Client: My target is a DUF2188 domain-containing protein from Lysobacter, and my binder is an antibody Fv.

Target sequence: MRRVTFYAMQVGDHWEVACSQRGIEPQRHEDRARALAAAQEGAQGLWARERIATAVVVSEDDGGWHQAATYGDLLDF

Starting design: VH: EVQLQQSGPELVKPGASVKISCKASGYIDEFDVINWVKQSPEKSLEWIGEMKTRYAPPTYNQNFKAKATLTVDQSSSTAYMQLKSLTSEDSAVYYCARSLPDTNDPLAGVMDVWGTGTTVTVSS VL: DIQMTQSPASLSASVGATVTITCRTSENVKGDIAWYQQRQGKSPQLLVYAADNLADGVPSRFSGSGSGTQYSLKINSLQSEDVARYYCQHIGADYTTFGGGTQLEIK

Modelled complex:
């Protein structure tokens, strides 16, 4: 089963958190640290409440992406 | 209704590069995933990698990291795969395939729309 | 990596027969298996997802089953248009893997 991914990314002069899961609206944040913290809270919360495996991915200045966290997906050990 | 139209066949020399296009028609969700799959002449299928149509964190099969580069042009709804340093072992049919967004839905990661295929032949 | 062993590699049967294609996985994949049909000269098409769910438009003579490390695609009342190559797919969290394929022919 695929991970539900939270994306913390720079959009112009602000940051957004988006998610592939339906019913989770994009959120705007002033900086990277706030966006990352919100994405981690969302991802950890989804695992804790629903046992849905998740990941947090953050955009980098060089156009790349960094996986900042994962929650769950060890075959429910 | 989504259709994926791929670029035409390529006959190329060893050491060259090729860039295959995959144009989507119809509605594509911003979290839809475009996959690339190699079908060998022996008919085996290998997953090459994936890319979101709006968000661009490509994920590669380790065996293809040095071979393939995946990109997306959102303005034209076109995904691309570049293959470099071609050898005869790269001769294959290459497919793009849409999978639905990564959710907890049972359809997540299932390739429900396939492109028309692009035959690459690496000659001597 | 999850290894996928699909069997048989080739299969020949008469119209009207029941055939079964099997996919074995190196680890428990919890039903995250899809099945595809590829007719000669065509792109693959989805048949079954999540081990036992029939995709829209697929004839009811196709069915999927299995759990754990063993999954099957069954074709009842085999038709001549079922001549094709069949693949299983495991859908992992971060990657996906295909079985080696099964070529189905009519006797």
């Amino acid at each position: 089963m695929r991970r539900v991914t939270f994306y913390a990314m720079q959009v112009g002069d602000h940051w957004e958190v988006a998610c592939s899961q339906r019913g989770i609206e994009p959120q705007r944040h002033e900086d990277r640290a706030r966006a990352l913290a919100a994405a981690q809270e969302g991802a950890q919360g989804l695992w804790a409440r629903e046992r849905i495996a998740t990941a947090v991915v953050v955009s980098e200045d060089d156009g790349g992406w960094h996986q900042a966290a994962t929650y769950g997906d060890l075959l429910d050990f | 209704e989504v259709q994926l139209q791929q670029s035409g066949p390529e006959l190329v020399k060893p050491g060259a590069s090729v860039k295959i296009s995959c144009k989507a028609s119809g509605y594509i969700d911003e979290f839809d995933v475009i996959n690339w799959v190699k079908q060998s002449p022996e008919k085996s299928l290998e997953w090459i990698g994936e890319m979101k149509t709006r968000y661009a964190p490509p994920t590669y099969n380790q065996n293809f990291k040095a071979k393939a580069t995946l990109t997306v042009d959102q303005s034209s709804s076109t995904a691309y795969m570049q293959l470099k340093s071609l050898t005869s072992e790269d001769s294959a049919v290459y497919y793009c395939a849409r999978s639905l967004p990564d959710t907890n839905d049972p359809l997540a990661g299932v390739m429900d729309v396939w492109g028309t295929g692009t035959t690459v032949t690496v000659s001597s | 990596d999850i290894q996928m062993t699909q069997s048989p590699a080739s299969l020949s049967a008469s119209v009207g027969a029941t055939v079964t294609i099997t996919c074995r996985t190196s680890e428990n994949v919890k039903g995250d298996i899809a099945w595809y049909q590829q007719r000669q000269g065509k792109s693959p098409q989805l048949l079954v997802y999540a081990a036992d769910n029939l995709a829209d438009g697929v004839p009811s003579r196709f069915s999927g089953s299995g759990s754990g490390t063993q999954y099957s695609l069954k074709i009842n009342s085999l038709q001549s248009e079922d001549v094709a190559r069949y693949y299983c797919q495991h859908i992992g969290a971060d990657y996906t893997t295909f079985g080696g394929g099964t070529q189905l022919e009519i006797k």

How does it sit?

Consultant: The structures and binding outcomes here all come from computational prediction, not measurement. Numbering runs sequentially along each chain, without an antibody scheme.

The light chain holds the target's N-terminus: CDR-L3 hydrogen-bonds through its backbone to Met1 and Arg2, and light Asp94 forms a salt bridge with Arg3. Heavy Glu50 and Asp102 pair with target Arg2. CDR-H2 lies against the target's strand residues Tyr7, Met9 and Trp65, while CDR-H1 and CDR-H3 meet the loop around Ser20 and Gln21.

Client: What does heavy R54S do in CDR-H2?

Consultant: Predicted binding is unchanged. Arg54 only grazes target Glu16, and serine finds no lasting partner, so there seems little to lose. The starting design remains the current lead.

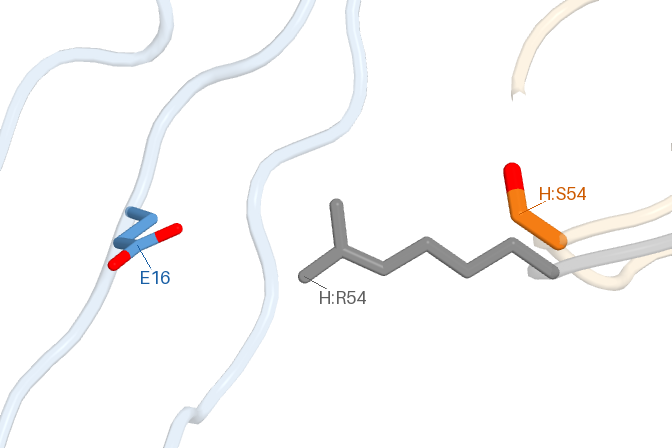
Heavy R54S beside target Glu16, with the old side chain gray, the new one orange and target residues blue. In every panel, a dashed line is a polar contact in that particular model; the text counts only contacts that most of the models share.

Client: And heavy T103R, in CDR-H3?

Consultant: It scores level with the current lead and is not kept. Threonine rests against target Gln21, whereas arginine hydrogen-bonds to the Ser20 backbone and lies along Arg22. Bringing two positive charges together may cancel the benefit of that bond.

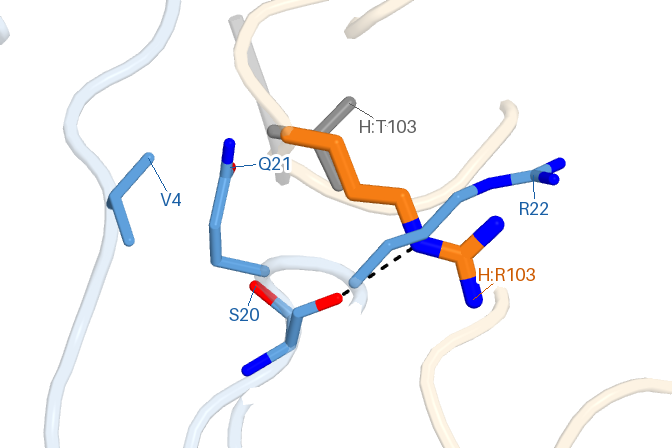
Heavy T103R with target Val4, Ser20, Gln21 and Arg22.

Client: What about heavy G109R, further along that loop?

Consultant: It ranks far worse and is dropped. Gly109 just brushes target Arg2, and the variant has no reliable pose from which to read contacts. A bulky side chain may simply not fit there.

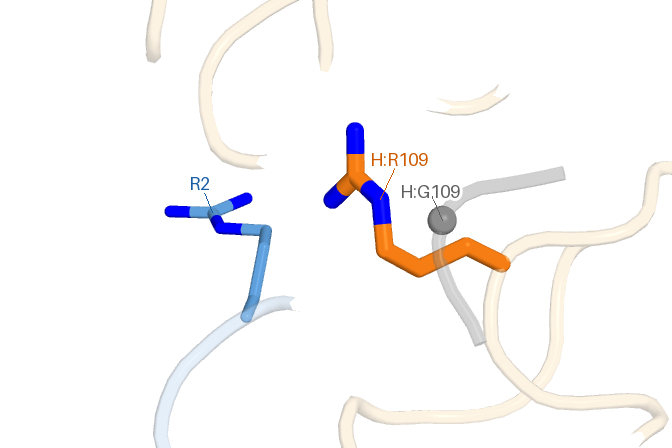
Heavy G109R near target Arg2.

Client: How about heavy Y55S in CDR-H2 with light E27D in CDR-L1?

Consultant: The pair is predicted to be harmless, but brings no gain. Heavy position 55 trades ring packing on target Met9 for a backbone hydrogen bond to Trp65, possibly an even exchange. The shorter light Asp27 loses a faint touch on target Leu75. Neither edit is kept.

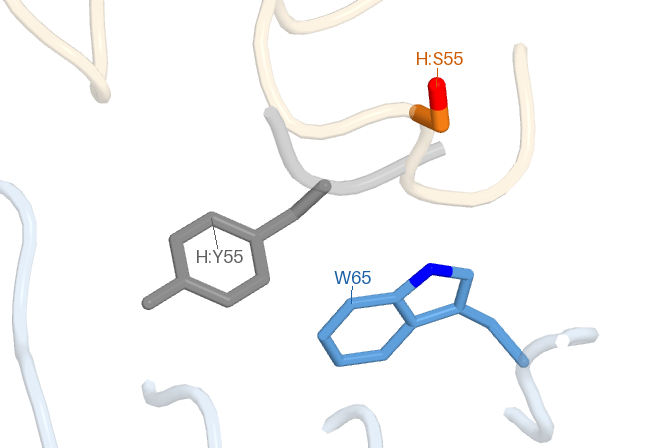
Heavy Y55S near target Trp65, with the old binder laid onto the new pose.

Client: And heavy A56G/N104H, in CDR-H2 and CDR-H3?

Consultant: Predicted affinity rises, and this becomes the current lead. Heavy Ala56 skims target Trp65; glycine skims both Tyr7 and Trp65, and neighbouring heavy Tyr55 now packs on Trp65. Heavy Asn104 gives up a hydrogen bond to target Gln21 and packing on Ile52, with histidine only lightly touching target Gln21, Arg22 and Glu50. Glycine may let CDR-H2 settle against the strands, but neither edit can be credited alone.

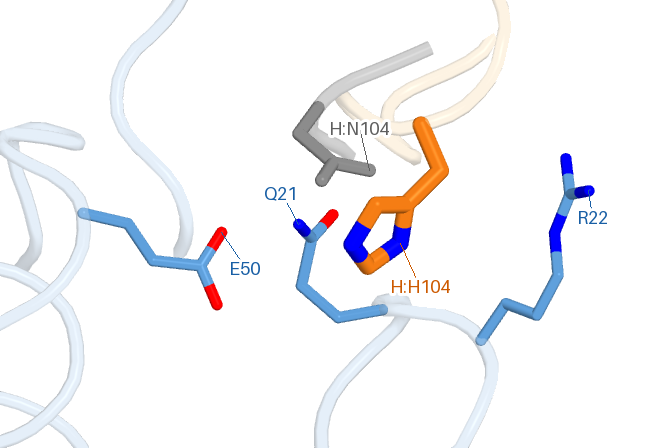
Heavy N104H with target Gln21, Arg22 and Glu50, the old binder laid onto the new pose.

Client: What happens with heavy P57Y in CDR-H2?

Consultant: It scores far above the current lead and takes its place. Proline covers target Val57 and Trp65; tyrosine keeps both and extends to Thr5 and Tyr7. A flat aromatic ring plausibly suits this largely hydrophobic strand surface, and removing proline may also free the backbone. In CDR-H1, heavy Asp29 gains a salt bridge with target Arg22, and heavy Phe31 shifts from Tyr7 and Cys19 toward Gln21 and Arg22.

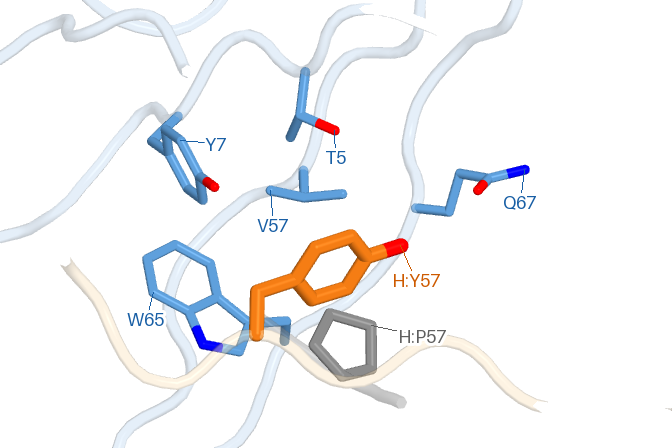
Heavy P57Y with target Thr5, Tyr7, Val57, Trp65 and Gln67.

Client: How does heavy T103I fare with light D94K, in CDR-L3?

Consultant: Predicted affinity falls sharply, so both are discarded. Heavy Thr103 packs on target Val4 and hydrogen-bonds to Gln21; isoleucine adds Met1 and Ile52 and bonds to Gln21 through its backbone. Light position 94 loses its salt bridge with target Arg3, and lysine turns toward Asp76 and Phe77. Reversing the charge beside an arginine is a reasonable suspect, though the pair cannot establish that.

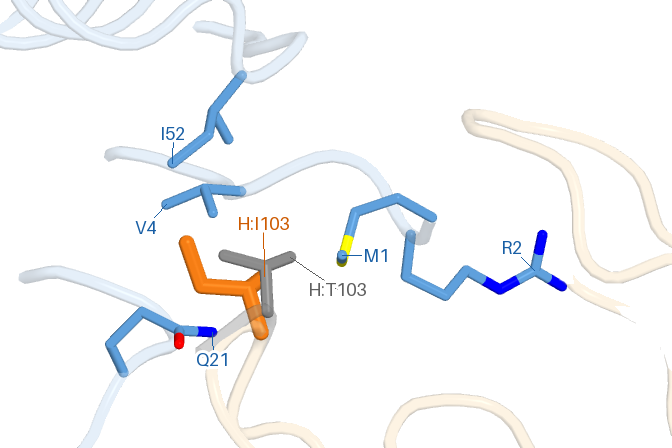
Heavy T103I with target Met1, Arg2, Val4, Gln21 and Ile52.

Client: What about heavy D32G in CDR-H1?

Consultant: It ranks about the same, and the current lead stays. Asp32 has a salt bridge with target Arg22, while glycine makes no persistent contact. That bridge appears dispensable, perhaps because heavy Asp29 can also serve Arg22.

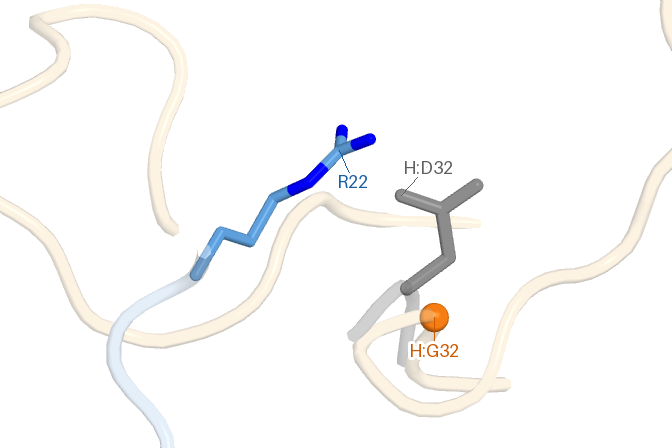
Heavy D32G beside target Arg22.

Client: And its neighbour, heavy F31Y?

Consultant: This edit is predicted to be neutral and is not kept. Phenylalanine lies across target Ser20, Gln21 and Arg22, whereas tyrosine retains only Arg22. The broader packing seems to contribute little.

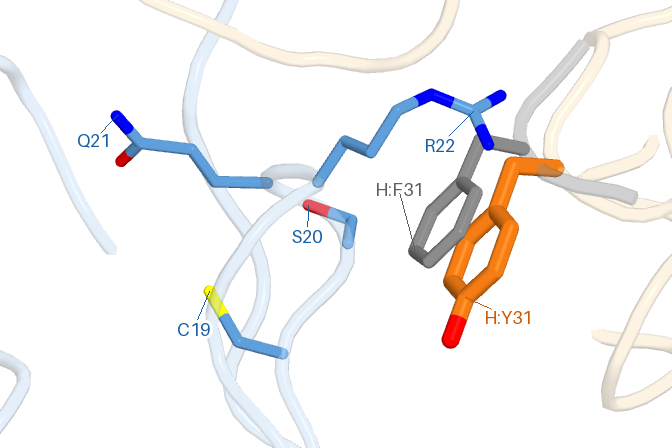
Heavy F31Y with target Cys19, Ser20, Gln21 and Arg22.

Client: Suppose heavy F31I is combined with light D94W?

Consultant: Predicted binding is unchanged, so the current lead stands. Heavy Ile31 lets go of the target's Ser20 to Arg22 loop. Light Trp94 replaces the Arg3 salt bridge with packing on target Arg3, Ala55 and Thr70. Heavy Glu50 picks up a bridge to Arg3, though positively charged heavy Lys52 also comes near it. These changes may offset each other, so an acid at light 94 is not essential in this combination.

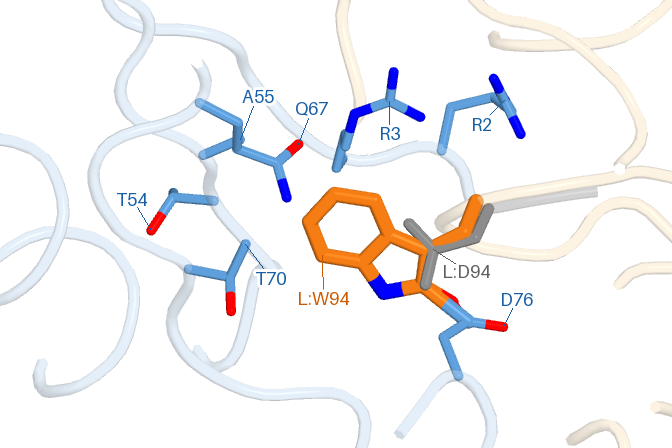
Light D94W with target Arg2, Arg3, Thr54, Ala55, Gln67, Thr70 and Asp76.

Client: What does heavy P101E do in CDR-H3?

Consultant: Predicted binding is improved, making this the current lead. Proline hardly reaches target Ser20; glutamate packs against it and hydrogen-bonds to Tyr7. Heavy Lys52 also gains a hydrogen bond to target Thr5, and heavy Arg54 one to the Cys19 backbone. The likely advantage is a side chain long and polar enough to reach the tyrosine hydroxyl, helped by those additional bonds.

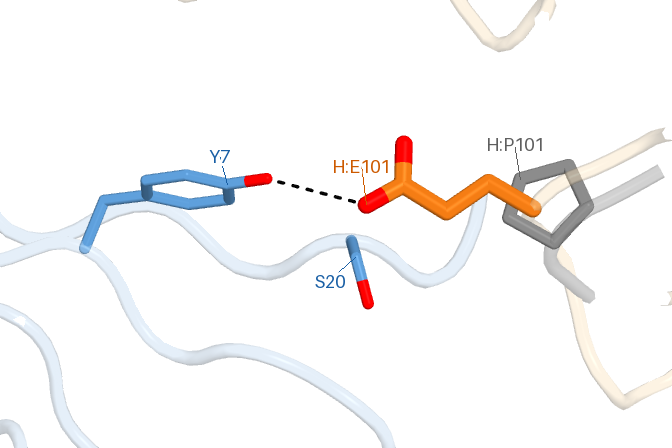
Heavy P101E with target Tyr7 and Ser20.

Client: How about heavy G109L?

Consultant: It scores below the current lead and is dropped. Where glycine brushes target Arg2, leucine packs on Met1. However, light Asp32 loses its packing on Met1, heavy Thr103 loses Val4, and heavy Lys52 loses its bond to Thr5. Since arginine also fares poorly here, I infer that bulk disturbs the seating of the target's N-terminus, whatever its charge.

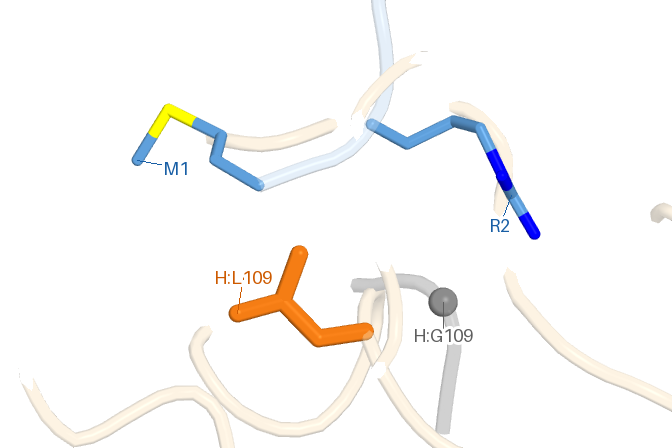
Heavy G109L with target Met1 and Arg2.

Client: And light A93L in CDR-L3?

Consultant: It ranks alongside the current lead without replacing it. Alanine makes backbone hydrogen bonds to target Met1, Arg2 and Arg3 and touches Asp73. Leucine keeps the Met1 bond and packs on Arg3 and Ala53, so added packing may compensate for the lost bonds.

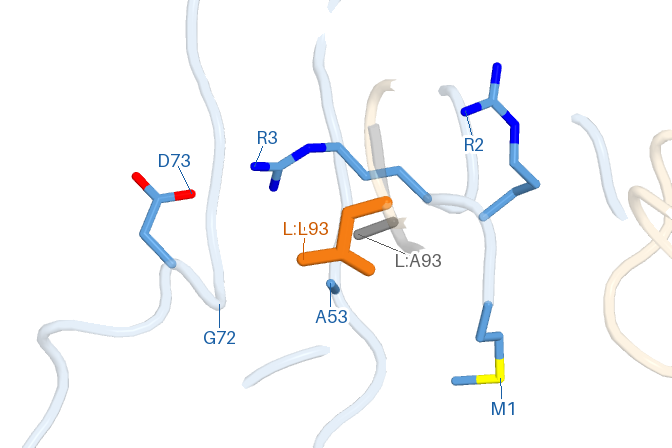
Light A93L with target Met1, Arg2, Arg3, Ala53, Gly72 and Asp73.

Client: What about heavy D102R in CDR-H3?

Consultant: That is predicted to be harmful and is not kept. Asp102 now rests against target Arg22, so arginine puts like charges together. Heavy Asp29 loses its bridge to Arg22, and heavy Phe31 slips off Gln21 and Arg22. Losing a complementary charge may unsettle this whole patch.

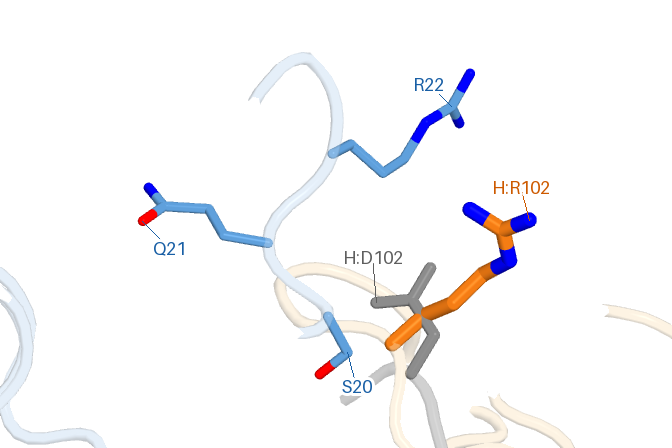
Heavy D102R with target Ser20, Gln21 and Arg22.

Client: Does light Y95H, in CDR-L3, change anything?

Consultant: Predicted affinity holds steady, and the current lead stays. Both rings make only glancing contact with target Arg2, which suggests little depends on the choice.

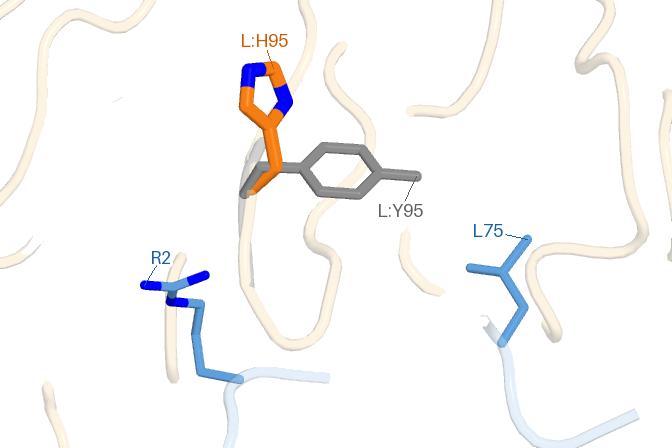
Light Y95H with target Arg2 and Leu75.

Client: And heavy D102L?

Consultant: It ranks worse and is set aside. Leucine only grazes target Met1 and Arg22, in place of aspartate's packing on Arg22. Heavy Asp29 again loses its bridge, although heavy Asp32 gains one, and heavy Phe31 leaves Ser20 and Gln21. Because leucine is uncharged, repulsion cannot explain both results at 102; the aspartate itself probably helps organize the loops around Arg22.

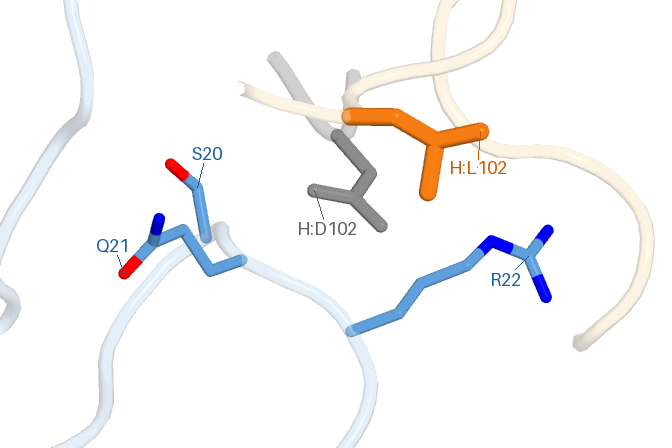
Heavy D102L with target Ser20, Gln21 and Arg22.

Client: How does heavy T103V compare?

Consultant: It scores on a par with the current lead and is not adopted. Threonine packs on target Met1 and Val4 and hydrogen-bonds to Gln21. Valine, similar in shape but lacking the hydroxyl, loses that bond and adds packing on Arg2 and Ile52. Polar and nonpolar contacts appear interchangeable here.

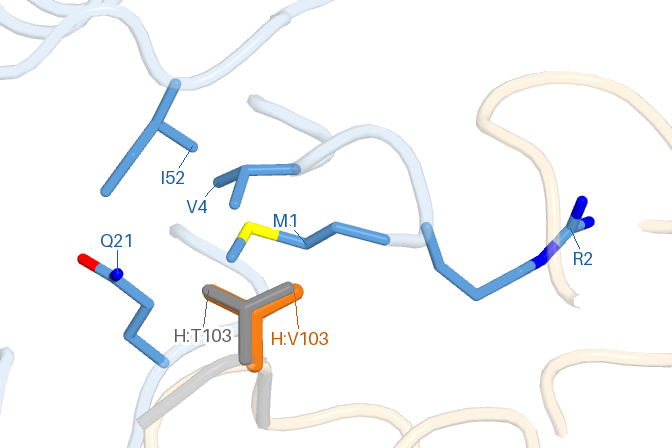
Heavy T103V with target Met1, Arg2, Val4, Gln21 and Ile52.

Client: And heavy Y57H?

Consultant: Predicted binding is unchanged, so tyrosine stays. Histidine loses target Thr5 but still covers Tyr7, Val57 and Trp65. An aromatic ring over those residues seems to matter more than tyrosine's extra reach.

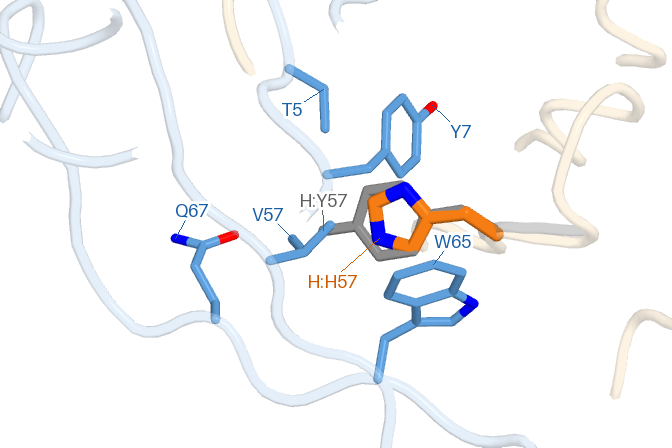
Heavy Y57H with target Thr5, Tyr7, Val57, Trp65 and Gln67.

Client: Which design comes out best overall?

Consultant: The one carrying heavy A56G/P57Y/P101E/N104H, with the light chain unaltered. It ranks far better than the start, and its interface is predicted with confidence.

Final design: VH: EVQLQQSGPELVKPGASVKISCKASGYIDEFDVINWVKQSPEKSLEWIGEMKTRYGYPTYNQNFKAKATLTVDQSSSTAYMQLKSLTSEDSAVYYCARSLEDTHDPLAGVMDVWGTGTTVTVSS VL: DIQMTQSPASLSASVGATVTITCRTSENVKGDIAWYQQRQGKSPQLLVYAADNLADGVPSRFSGSGSGTQYSLKINSLQSEDVARYYCQHIGADYTTFGGGTQLEIK

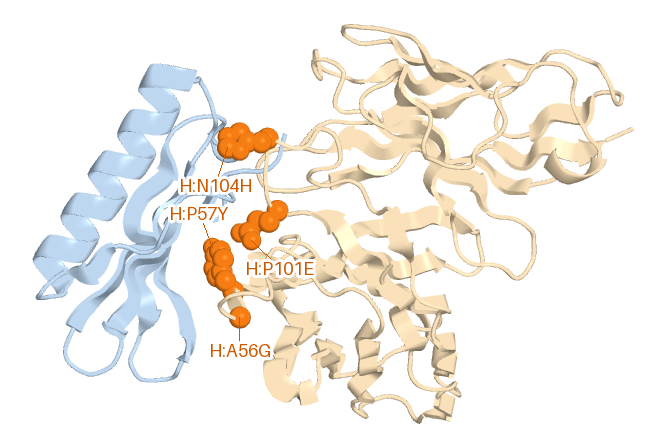
The whole final complex, target pale blue and binder pale orange, with side chains that differ from the start as orange spheres.

Client: So what does this target want from a binder?

Consultant: The predictions favor an aromatic ring at heavy 57, tyrosine or histidine, over target Tyr7, Val57 and Trp65. They favor glutamate at heavy 101 to hydrogen-bond with Tyr7, and aspartate at heavy 102 beside Arg22. Heavy Gly56 and His104 are supported as a pair.

The target's N-terminus stays held by the CDR-L3 backbone, with heavy Glu50 and light Asp94 pairing with Arg2 and Arg3. Heavy 31 and 32 and light 93 and 95 tolerate the substitutions tried, and heavy 103 accepts valine or arginine, all without predicted gain.

The predictions argue against bulk in place of heavy Gly109, against arginine or leucine at heavy 102, and against combining heavy T103I with light D94K.